# An antibody Fv against a Bacteroidota acetyltransferase, edit by edit

Let's begin with the surface our antibody covers. On this acetyltransferase from Bacteroidota, it is a helix and the loops around it, where acidic side chains sit beside a proline and several aromatic rings.

Here is the target: MEIRSPNNPDEWEAYFQLRFKVLREPWNQAAGSEHLPDDQNAIHVLAIENNQVLGVARMHESSPLQGQVRCVAVDHSQQGKGIGRLIMKYLEQKAKENLWQEIILEARENAVPFYKSLGYQIEKESYLLFGEIQHYTMKKVF

And here is the starting Fv: VH: QITLKESGPTLVKPTQTLTLTCTFSGFSLATSTGWISWIRQPPGKALEWLALIFYNEFKRNNPSLKSRLTVTKDTSKNQVVLTMTNMDPVDTATYYCARISELEKSYYWGQGTLVTVSS VL: DIQMTQSPSSLSTSVGDRVTITCRASQGINKKLAWYQQKPGKAPKLLIYEASTLYSGVASRFSGSGSGTDFTFTISSLQPEDVATYFCQQSNEGPLTFGQGTKLEIK

Modelled complex:
């Protein structure tokens, strides 16, 4: 299994397909909604094995020396294999290489224990998606 | 049946900007998650990949040409547009638009358009 | 960038002969290699992808093999309609790069 940036057009296509499948399609979002305006300048990561993309995420500089992780998606058939942890470790290394001092993210309530296990702490309650899914702003300082 | 067709000027003067259009049939850019490449071939030479563009304009340009290239799309016209600045005689080539996706088993090339750069 | 080196640059042989063309990548590309046929004034036509998989509708006399850095393309029995330039293309790493081509002629 490799953890790295997408390297060719097919990997980019699979990257965005997985983002759509996990984060957009279940919420009836249109095809193309998986692209964000600032994707062009973000740091992107995929987990790939046997030419199959198993997990994806992105990170951008949200304010001076602060990284923000977004769009963490792991193929549902690949849950429980530590792919999310490997992706986050890669992004944390990239943030340190850029001399960023911290990473923030918006976590669904059920993902809070996962991010806590990686050293993230709840900063505040954030938004309630569809009136049902509580989110929390979480931060890790280096 | 999916087809791609390049259109634009066949003669450009040095320093001018080239604009080429790729028009799709049998395939909608509005509902596609795929990507399109621009590729050129100087007479008698190897093909050179120029750029690609995804739905919603995520793009990657060949690093050696990055500052000269702009790729955009017009979903309403089912078109992708390549703009290349500061043309030079060495840019004389046949320009193709193509979809080369092993993931989707999707391989379509336009017929190509020869662009000559001369005074 | 991954450089693709093709050999030979040109080849002249007889109808019915076996033709072999090689392609070498400057670094490992697994099996992320395609072979194309291009006739004068025409767009490239895909023959083989993933180093060895024959594209739909392509004649069975065409084949490919290899992995890593060394790849071989073969025409088992040359036909008159096979006169063309043949080239490889790697898809392992952007930018996508192409071999210089092999011009195939019939004696």

HC and LC mark the binder's heavy and light chains, and residues without a chain label belong to the target. Numbering runs sequentially along each chain, with no antibody scheme. The target helix presents P9, D10, W12, E13, F16, Q17 and F20, while the loops supply N7, N8, A31, G32, E34, H35, D39 and Q40.

Every structure and effect we discuss is computed from a model of the interface, rather than measured. We compare each candidate with the parent sequence, meaning the best design so far.

## HC L52→W

We start with HC L52→W, in CDR-H2, and predicted affinity decreases. The leucine rests against P9 on the target helix. The tryptophan version cannot be placed reliably, so we can only infer that a large, rigid indole is too much for that space. We keep the leucine.

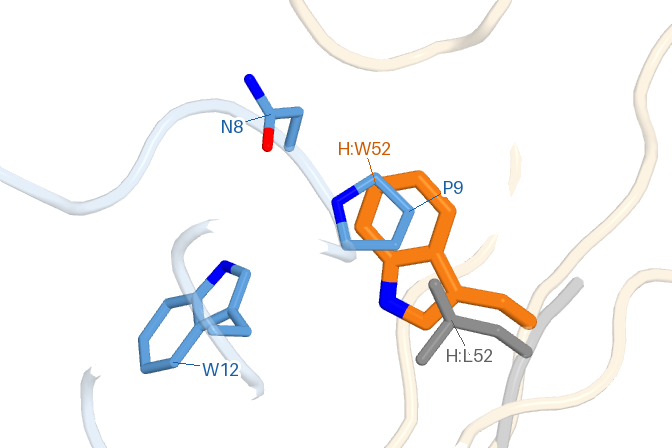
HC L52→W near target N8, P9 and W12, with the old side chain gray, the new one orange and target residues blue. Throughout, dashed lines are the polar contacts of just the one model drawn; only those that persist from model to model count as bonds in the text.

## HC F58→P

With HC F58→P, also in CDR-H2, the modelled interface deteriorates sharply. The phenylalanine lies across W12 and F16 on the helix and reaches D39 and Q40 in a loop. We have no trustworthy pose for the candidate, but proline removes the aromatic surface and restricts the backbone, and either could be costly.

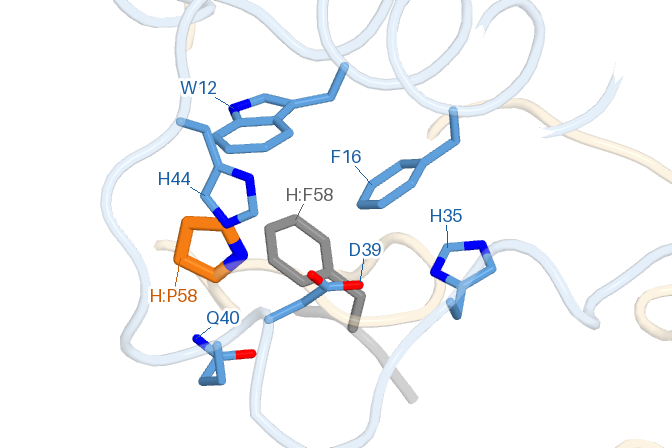
HC F58→P, laid onto the parent's pose, among target W12, F16, H35, D39 and Q40.

## HC F54→K / HC Y55→N

The paired CDR-H2 edits HC F54→K / HC Y55→N have a strongly negative predicted effect. In the parent sequence, HC F54 touches W12, E13, F16 and H35, while HC Y55 meets G32 and hydrogen-bonds to the backbone of A31. Lysine might look like a partner for E13, but no dependable pose emerges. Trading aromatic rings for polar groups plausibly costs packing, though we cannot divide the blame between the edits.

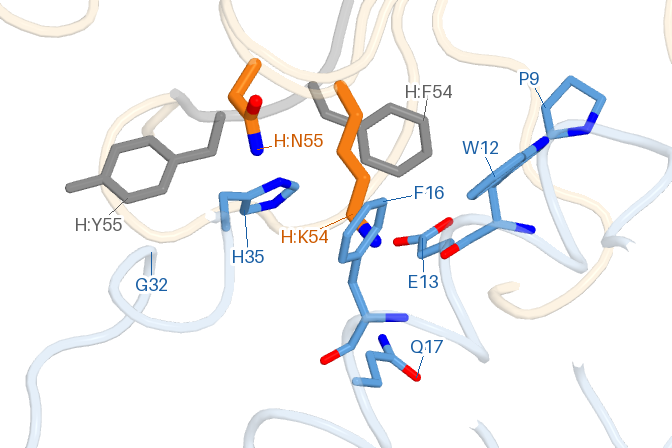
HC F54→K / HC Y55→N, overlaid on the parent's pose, with target residues including W12, E13, F16, G32 and H35.

## LC G94→H

Over in CDR-L3, the candidate carrying LC G94→H is predicted to bind more weakly. The glycine makes a backbone-to-backbone hydrogen bond with N7. Where histidine would settle is uncertain, so contacts cannot explain the result. Perhaps its polar ring gives up water here without finding a suitable partner.

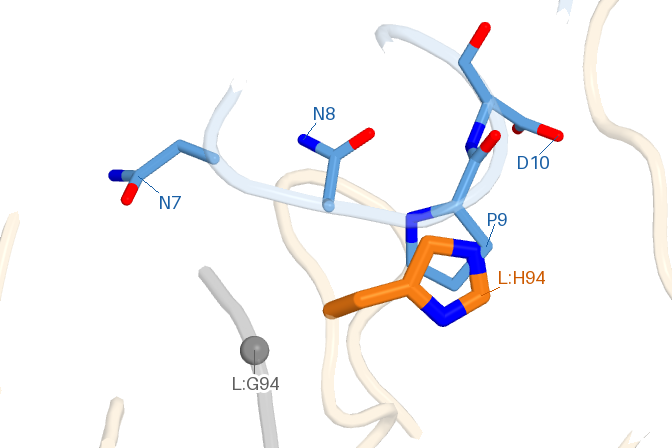
LC G94→H, superimposed on the parent's pose, beside target N7, N8, P9 and D10.

## HC F58→V

Now take HC F58→V: predicted affinity decreases steeply, and again the model cannot position the binder with confidence. Valine is hydrophobic and lacks proline's backbone constraint, yet it also fares badly. That suggests the shared problem is the missing ring, since a short, branched side chain is unlikely to span W12, F16, D39 and Q40.

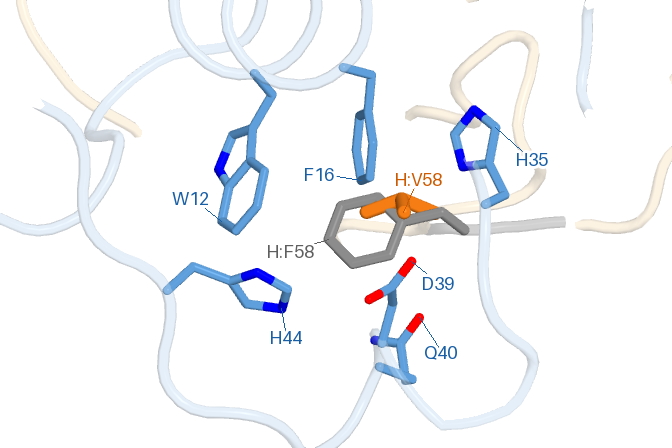
HC F58→V, placed in the parent's pose, with target W12, F16, H35, D39 and Q40.

## HC Y55→L

HC Y55→L leaves predicted affinity about where it was. The tyrosine's hydrogen bond to the A31 backbone and its contact with G32 disappear, and leucine finds no lasting partner. HC F54 also loses touch with H35. Apparently these contacts contribute little in this setting. With nothing gained, the starting design remains our parent sequence.

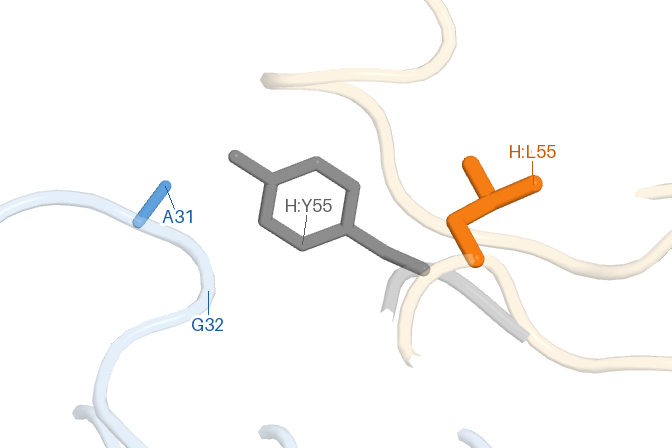
HC Y55→L next to target A31 and G32.

## HC G34→N

In CDR-H1 we have HC G34→N, and the modelled interface deteriorates. Glycine and asparagine both merely graze E13, so the contacts offer no explanation. The loop may need glycine's small size or backbone freedom at this point.

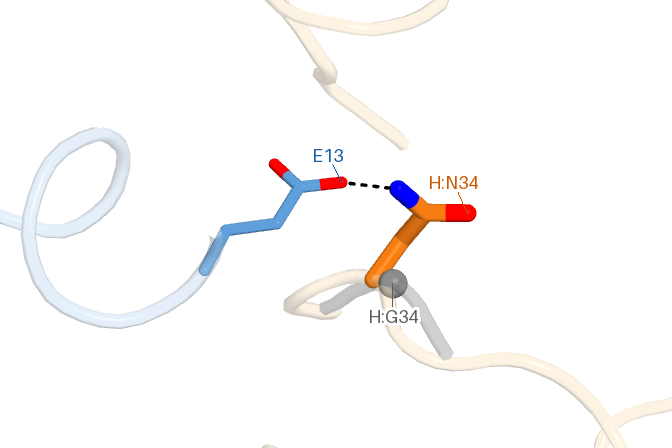
HC G34→N beside target E13.

## HC E57→G

Back in CDR-H2, HC E57→G is predicted to make the Fv bind far more tightly. The residue itself hardly meets the target: glutamate brushes Q40, and glycine brushes H35 and Q40. Around it, though, things shift. The HC G34 backbone gains a hydrogen bond to E13, while HC W35 loses its own bond to E13 and picks up contact with D10. HC F54 leaves F16 and H35 and reaches P9.

Removing a negative charge near an acidic surface may help, or glycine may let the loop settle differently. We cannot separate those readings. This candidate becomes the parent sequence.

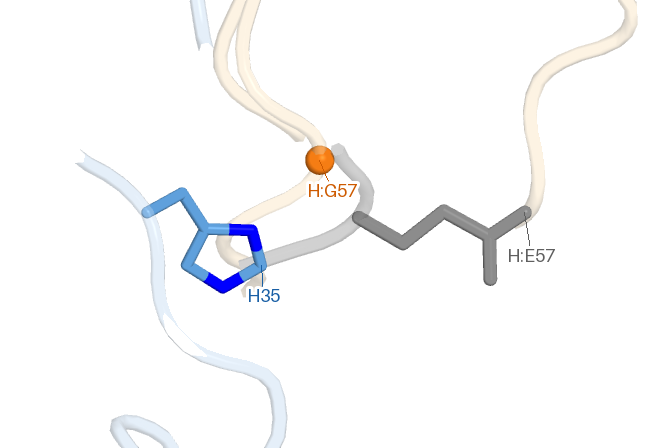
HC E57→G near target H35.

## LC G94→F

With LC G94→F, the modelled interface improves. The backbone hydrogen bond to N7 survives, and the new ring nestles against N7, N8, P9 and W12. The heavy chain adjusts too: HC T33 replaces HC G34 in bonding to E13, and HC W35 trades its packing against D10 and E13 for contact with W12 and a hydrogen bond to the P9 backbone.

Phenylalanine probably covers surface that glycine leaves open. Its nonpolar ring may suit P9 and W12 better than histidine's, although that edit has a different parent. We carry LC F94 forward.

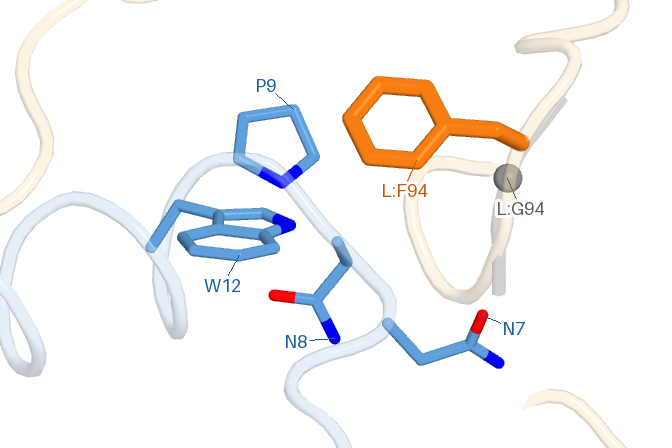
LC G94→F with target N7, N8, P9 and W12.

## HC S32→P / HC E102→A

Next comes HC S32→P / HC E102→A, and predicted affinity increases. In CDR-H1, the serine has no consistent contact, whereas proline sits against F20 and A31. In CDR-H3, alanine does just what glutamate does in the parent sequence, touching D10 and bonding to E13 through its backbone. Nearby, HC G34 takes the E13 hydrogen bond back from HC T33, HC W35 shifts from W12 to E13 and loses its bond to P9, and HC F54 touches P9 again.

Proline adds packing and may steady its loop, while alanine removes an acid that sits among acids. Either could account for the gain, and both join the parent sequence.

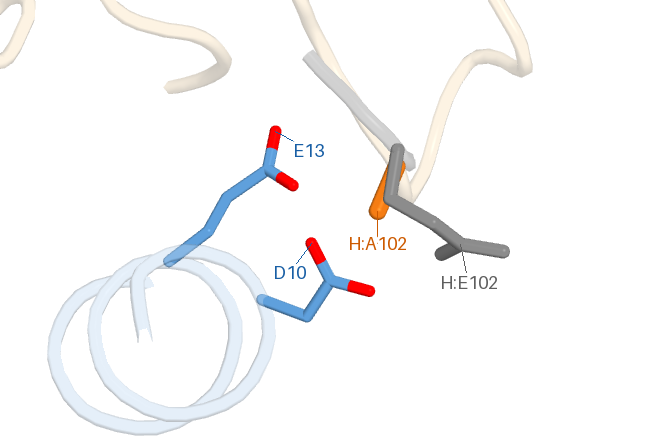
HC E102→A, one edit of the pair, beside target D10 and E13.

## HC T33→S

The predicted effect of HC T33→S, in CDR-H1, is essentially neutral. Threonine now only skims E13 and Q17, and serine skims just E13, while HC N56 adds a contact with G32. The missing methyl group seems to matter little, and the parent sequence stands.

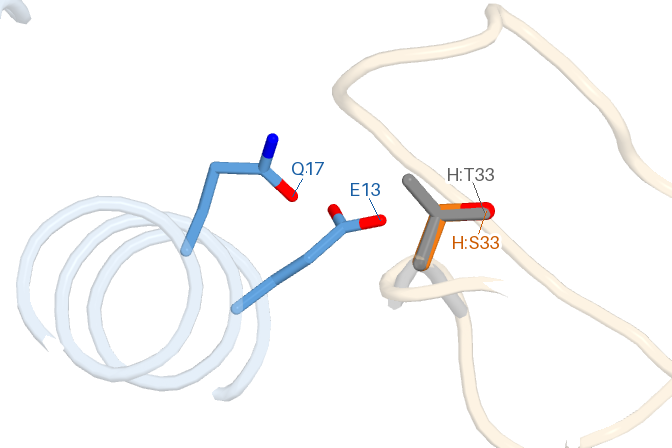
HC T33→S near target E13 and Q17.

## LC L96→I

With LC L96→I in CDR-L3, the candidate is predicted to bind about as tightly as before. Both isomers lean on P9, which suggests that this contact tolerates a change of branching at the same size. Leucine stays.

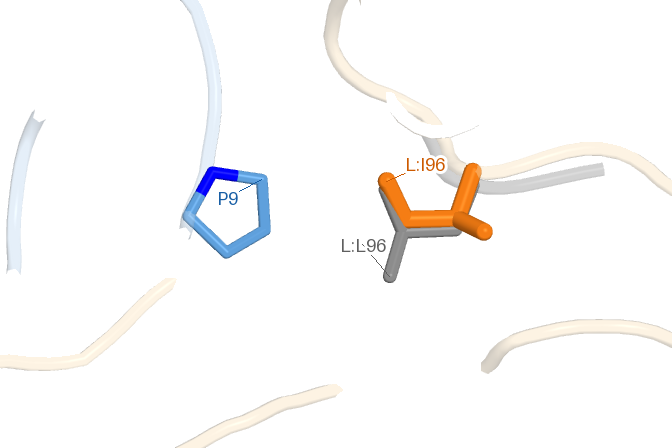
LC L96→I against target P9.

## HC L103→D / LC E50→R

HC L103→D / LC E50→R alters both chains, and predicted affinity is roughly unchanged. In CDR-H3, the leucine lies against E13 and Q17 and bonds to E13 through its backbone. In CDR-L2, the glutamate sits close to D10, which shares its charge. Neither replacement holds a contact with the target.

Elsewhere, E13 loses HC W35 and HC S101 as partners but gains HC T33 and HC Y55, and HC P32 swaps F20 for a backbone hydrogen bond to Q17. Relief of repulsion may offset lost packing, but we would need the single edits to know. Neither is kept.

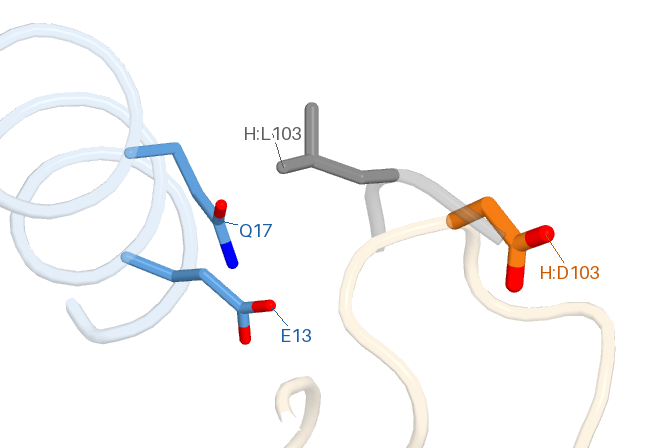
HC L103→D, the heavy-chain edit of the pair, with target E13 and Q17.

## LC F94→W

For LC F94→W, the predicted effect is negative. Tryptophan still covers N8, P9 and W12, but it lacks phenylalanine's contact with N7. The larger ring probably fits this corner less neatly. Together with the histidine result, this suggests that aromatic character alone is not enough, and that size and polarity matter too.

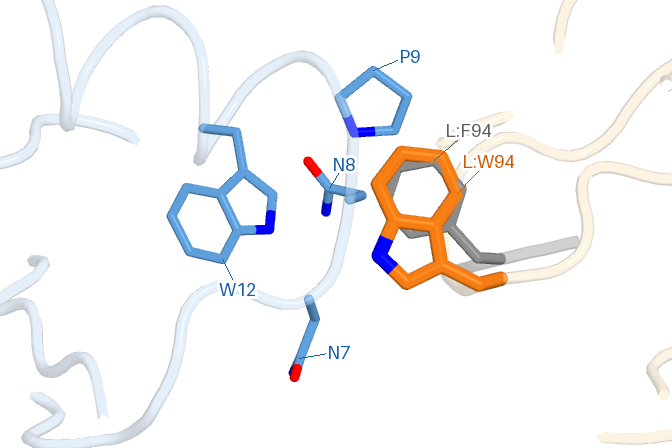
LC F94→W among target N7, N8, P9 and W12.

## LC L96→F

When we turn to LC L96→F, the modelled interface deteriorates. Phenylalanine touches P9 as leucine does, but HC L52 loses its own contact with that proline. Farther off, HC P32 exchanges F20 for a backbone bond to Q17, and HC N56 picks up G32. Since isoleucine is tolerated, a reasonable inference is that the ring's extra bulk disturbs the packing around P9.

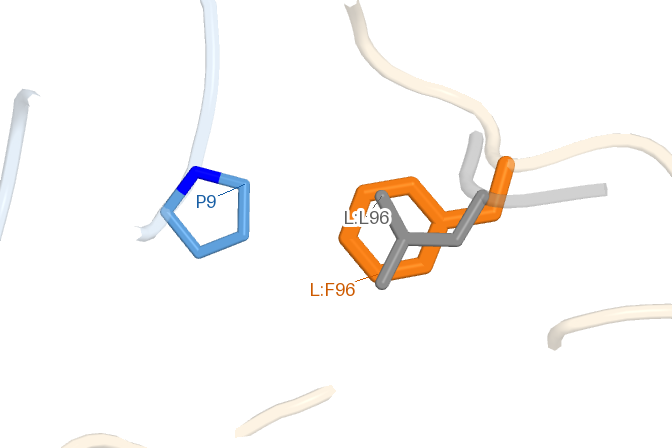
LC L96→F beside target P9.

## HC F54→N

The candidate with HC F54→N is predicted to bind more weakly. Phenylalanine presses against P9, W12 and E13, whereas asparagine makes only a glancing contact with F16. HC W35 moves from E13 toward W12 and the P9 backbone, and HC Y55 gains G32, but HC N56 loses F16 and HC F58 loses H35. A small amide seems unable to replace the ring's broad face, which also fits the earlier pair that puts lysine here. We retain phenylalanine.

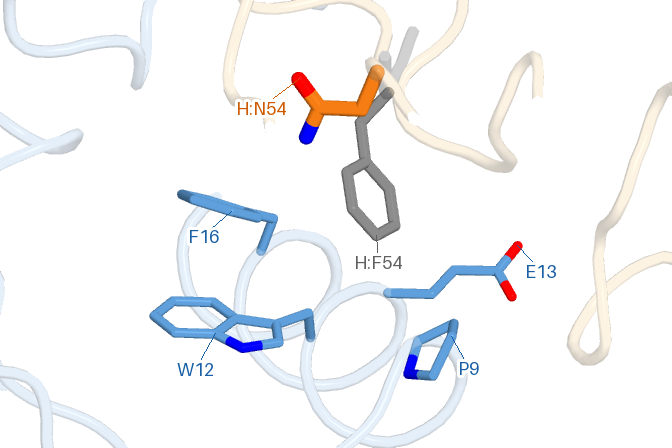
HC F54→N with target P9, W12, E13 and F16.

## HC S32→P / HC E57→G / HC E102→A / LC G94→F

Together, these edits give the best design of the series, which is predicted to bind far more tightly than the starting Fv and has a confidently modelled interface.

Here is its sequence: VH: QITLKESGPTLVKPTQTLTLTCTFSGFSLATPTGWISWIRQPPGKALEWLALIFYNGFKRNNPSLKSRLTVTKDTSKNQVVLTMTNMDPVDTATYYCARISALEKSYYWGQGTLVTVSS VL: DIQMTQSPSSLSTSVGDRVTITCRASQGINKKLAWYQQKPGKAPKLLIYEASTLYSGVASRFSGSGSGTDFTFTISSLQPEDVATYFCQQSNEFPLTFGQGTKLEIK

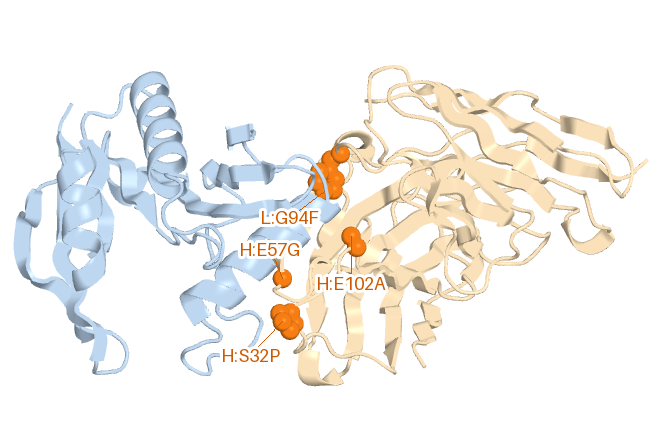
The whole final complex, with the target pale blue, the binder pale orange and the side chains that differ from the start as orange spheres.

So what does this target want? The predictions favor aromatic rings around W12: HC F54 against the helix, HC F58 bridging to the loop residues H35, D39 and Q40, and LC F94 reaching across N7, N8 and P9. Around P9, alongside HC W35, they favor medium-sized aliphatic side chains at HC L52 and LC L96.

The acidic part of the helix is met largely by neutral partners. E13 takes hydrogen bonds from HC S101 and the backbones of HC G34, HC A102 and HC L103, although D10 does form a salt bridge with LC K32. The models prefer glycine at HC positions 34 and 57, and they favor HC P32 and HC A102 as a pair. Shedding nearby glutamates tends to accompany predicted gains, but does not guarantee them.

What the predictions discourage is replacing HC F54 or HC F58 with something small or polar, putting histidine or tryptophan at LC position 94, and crowding P9 with aromatic rings where the leucines already fit.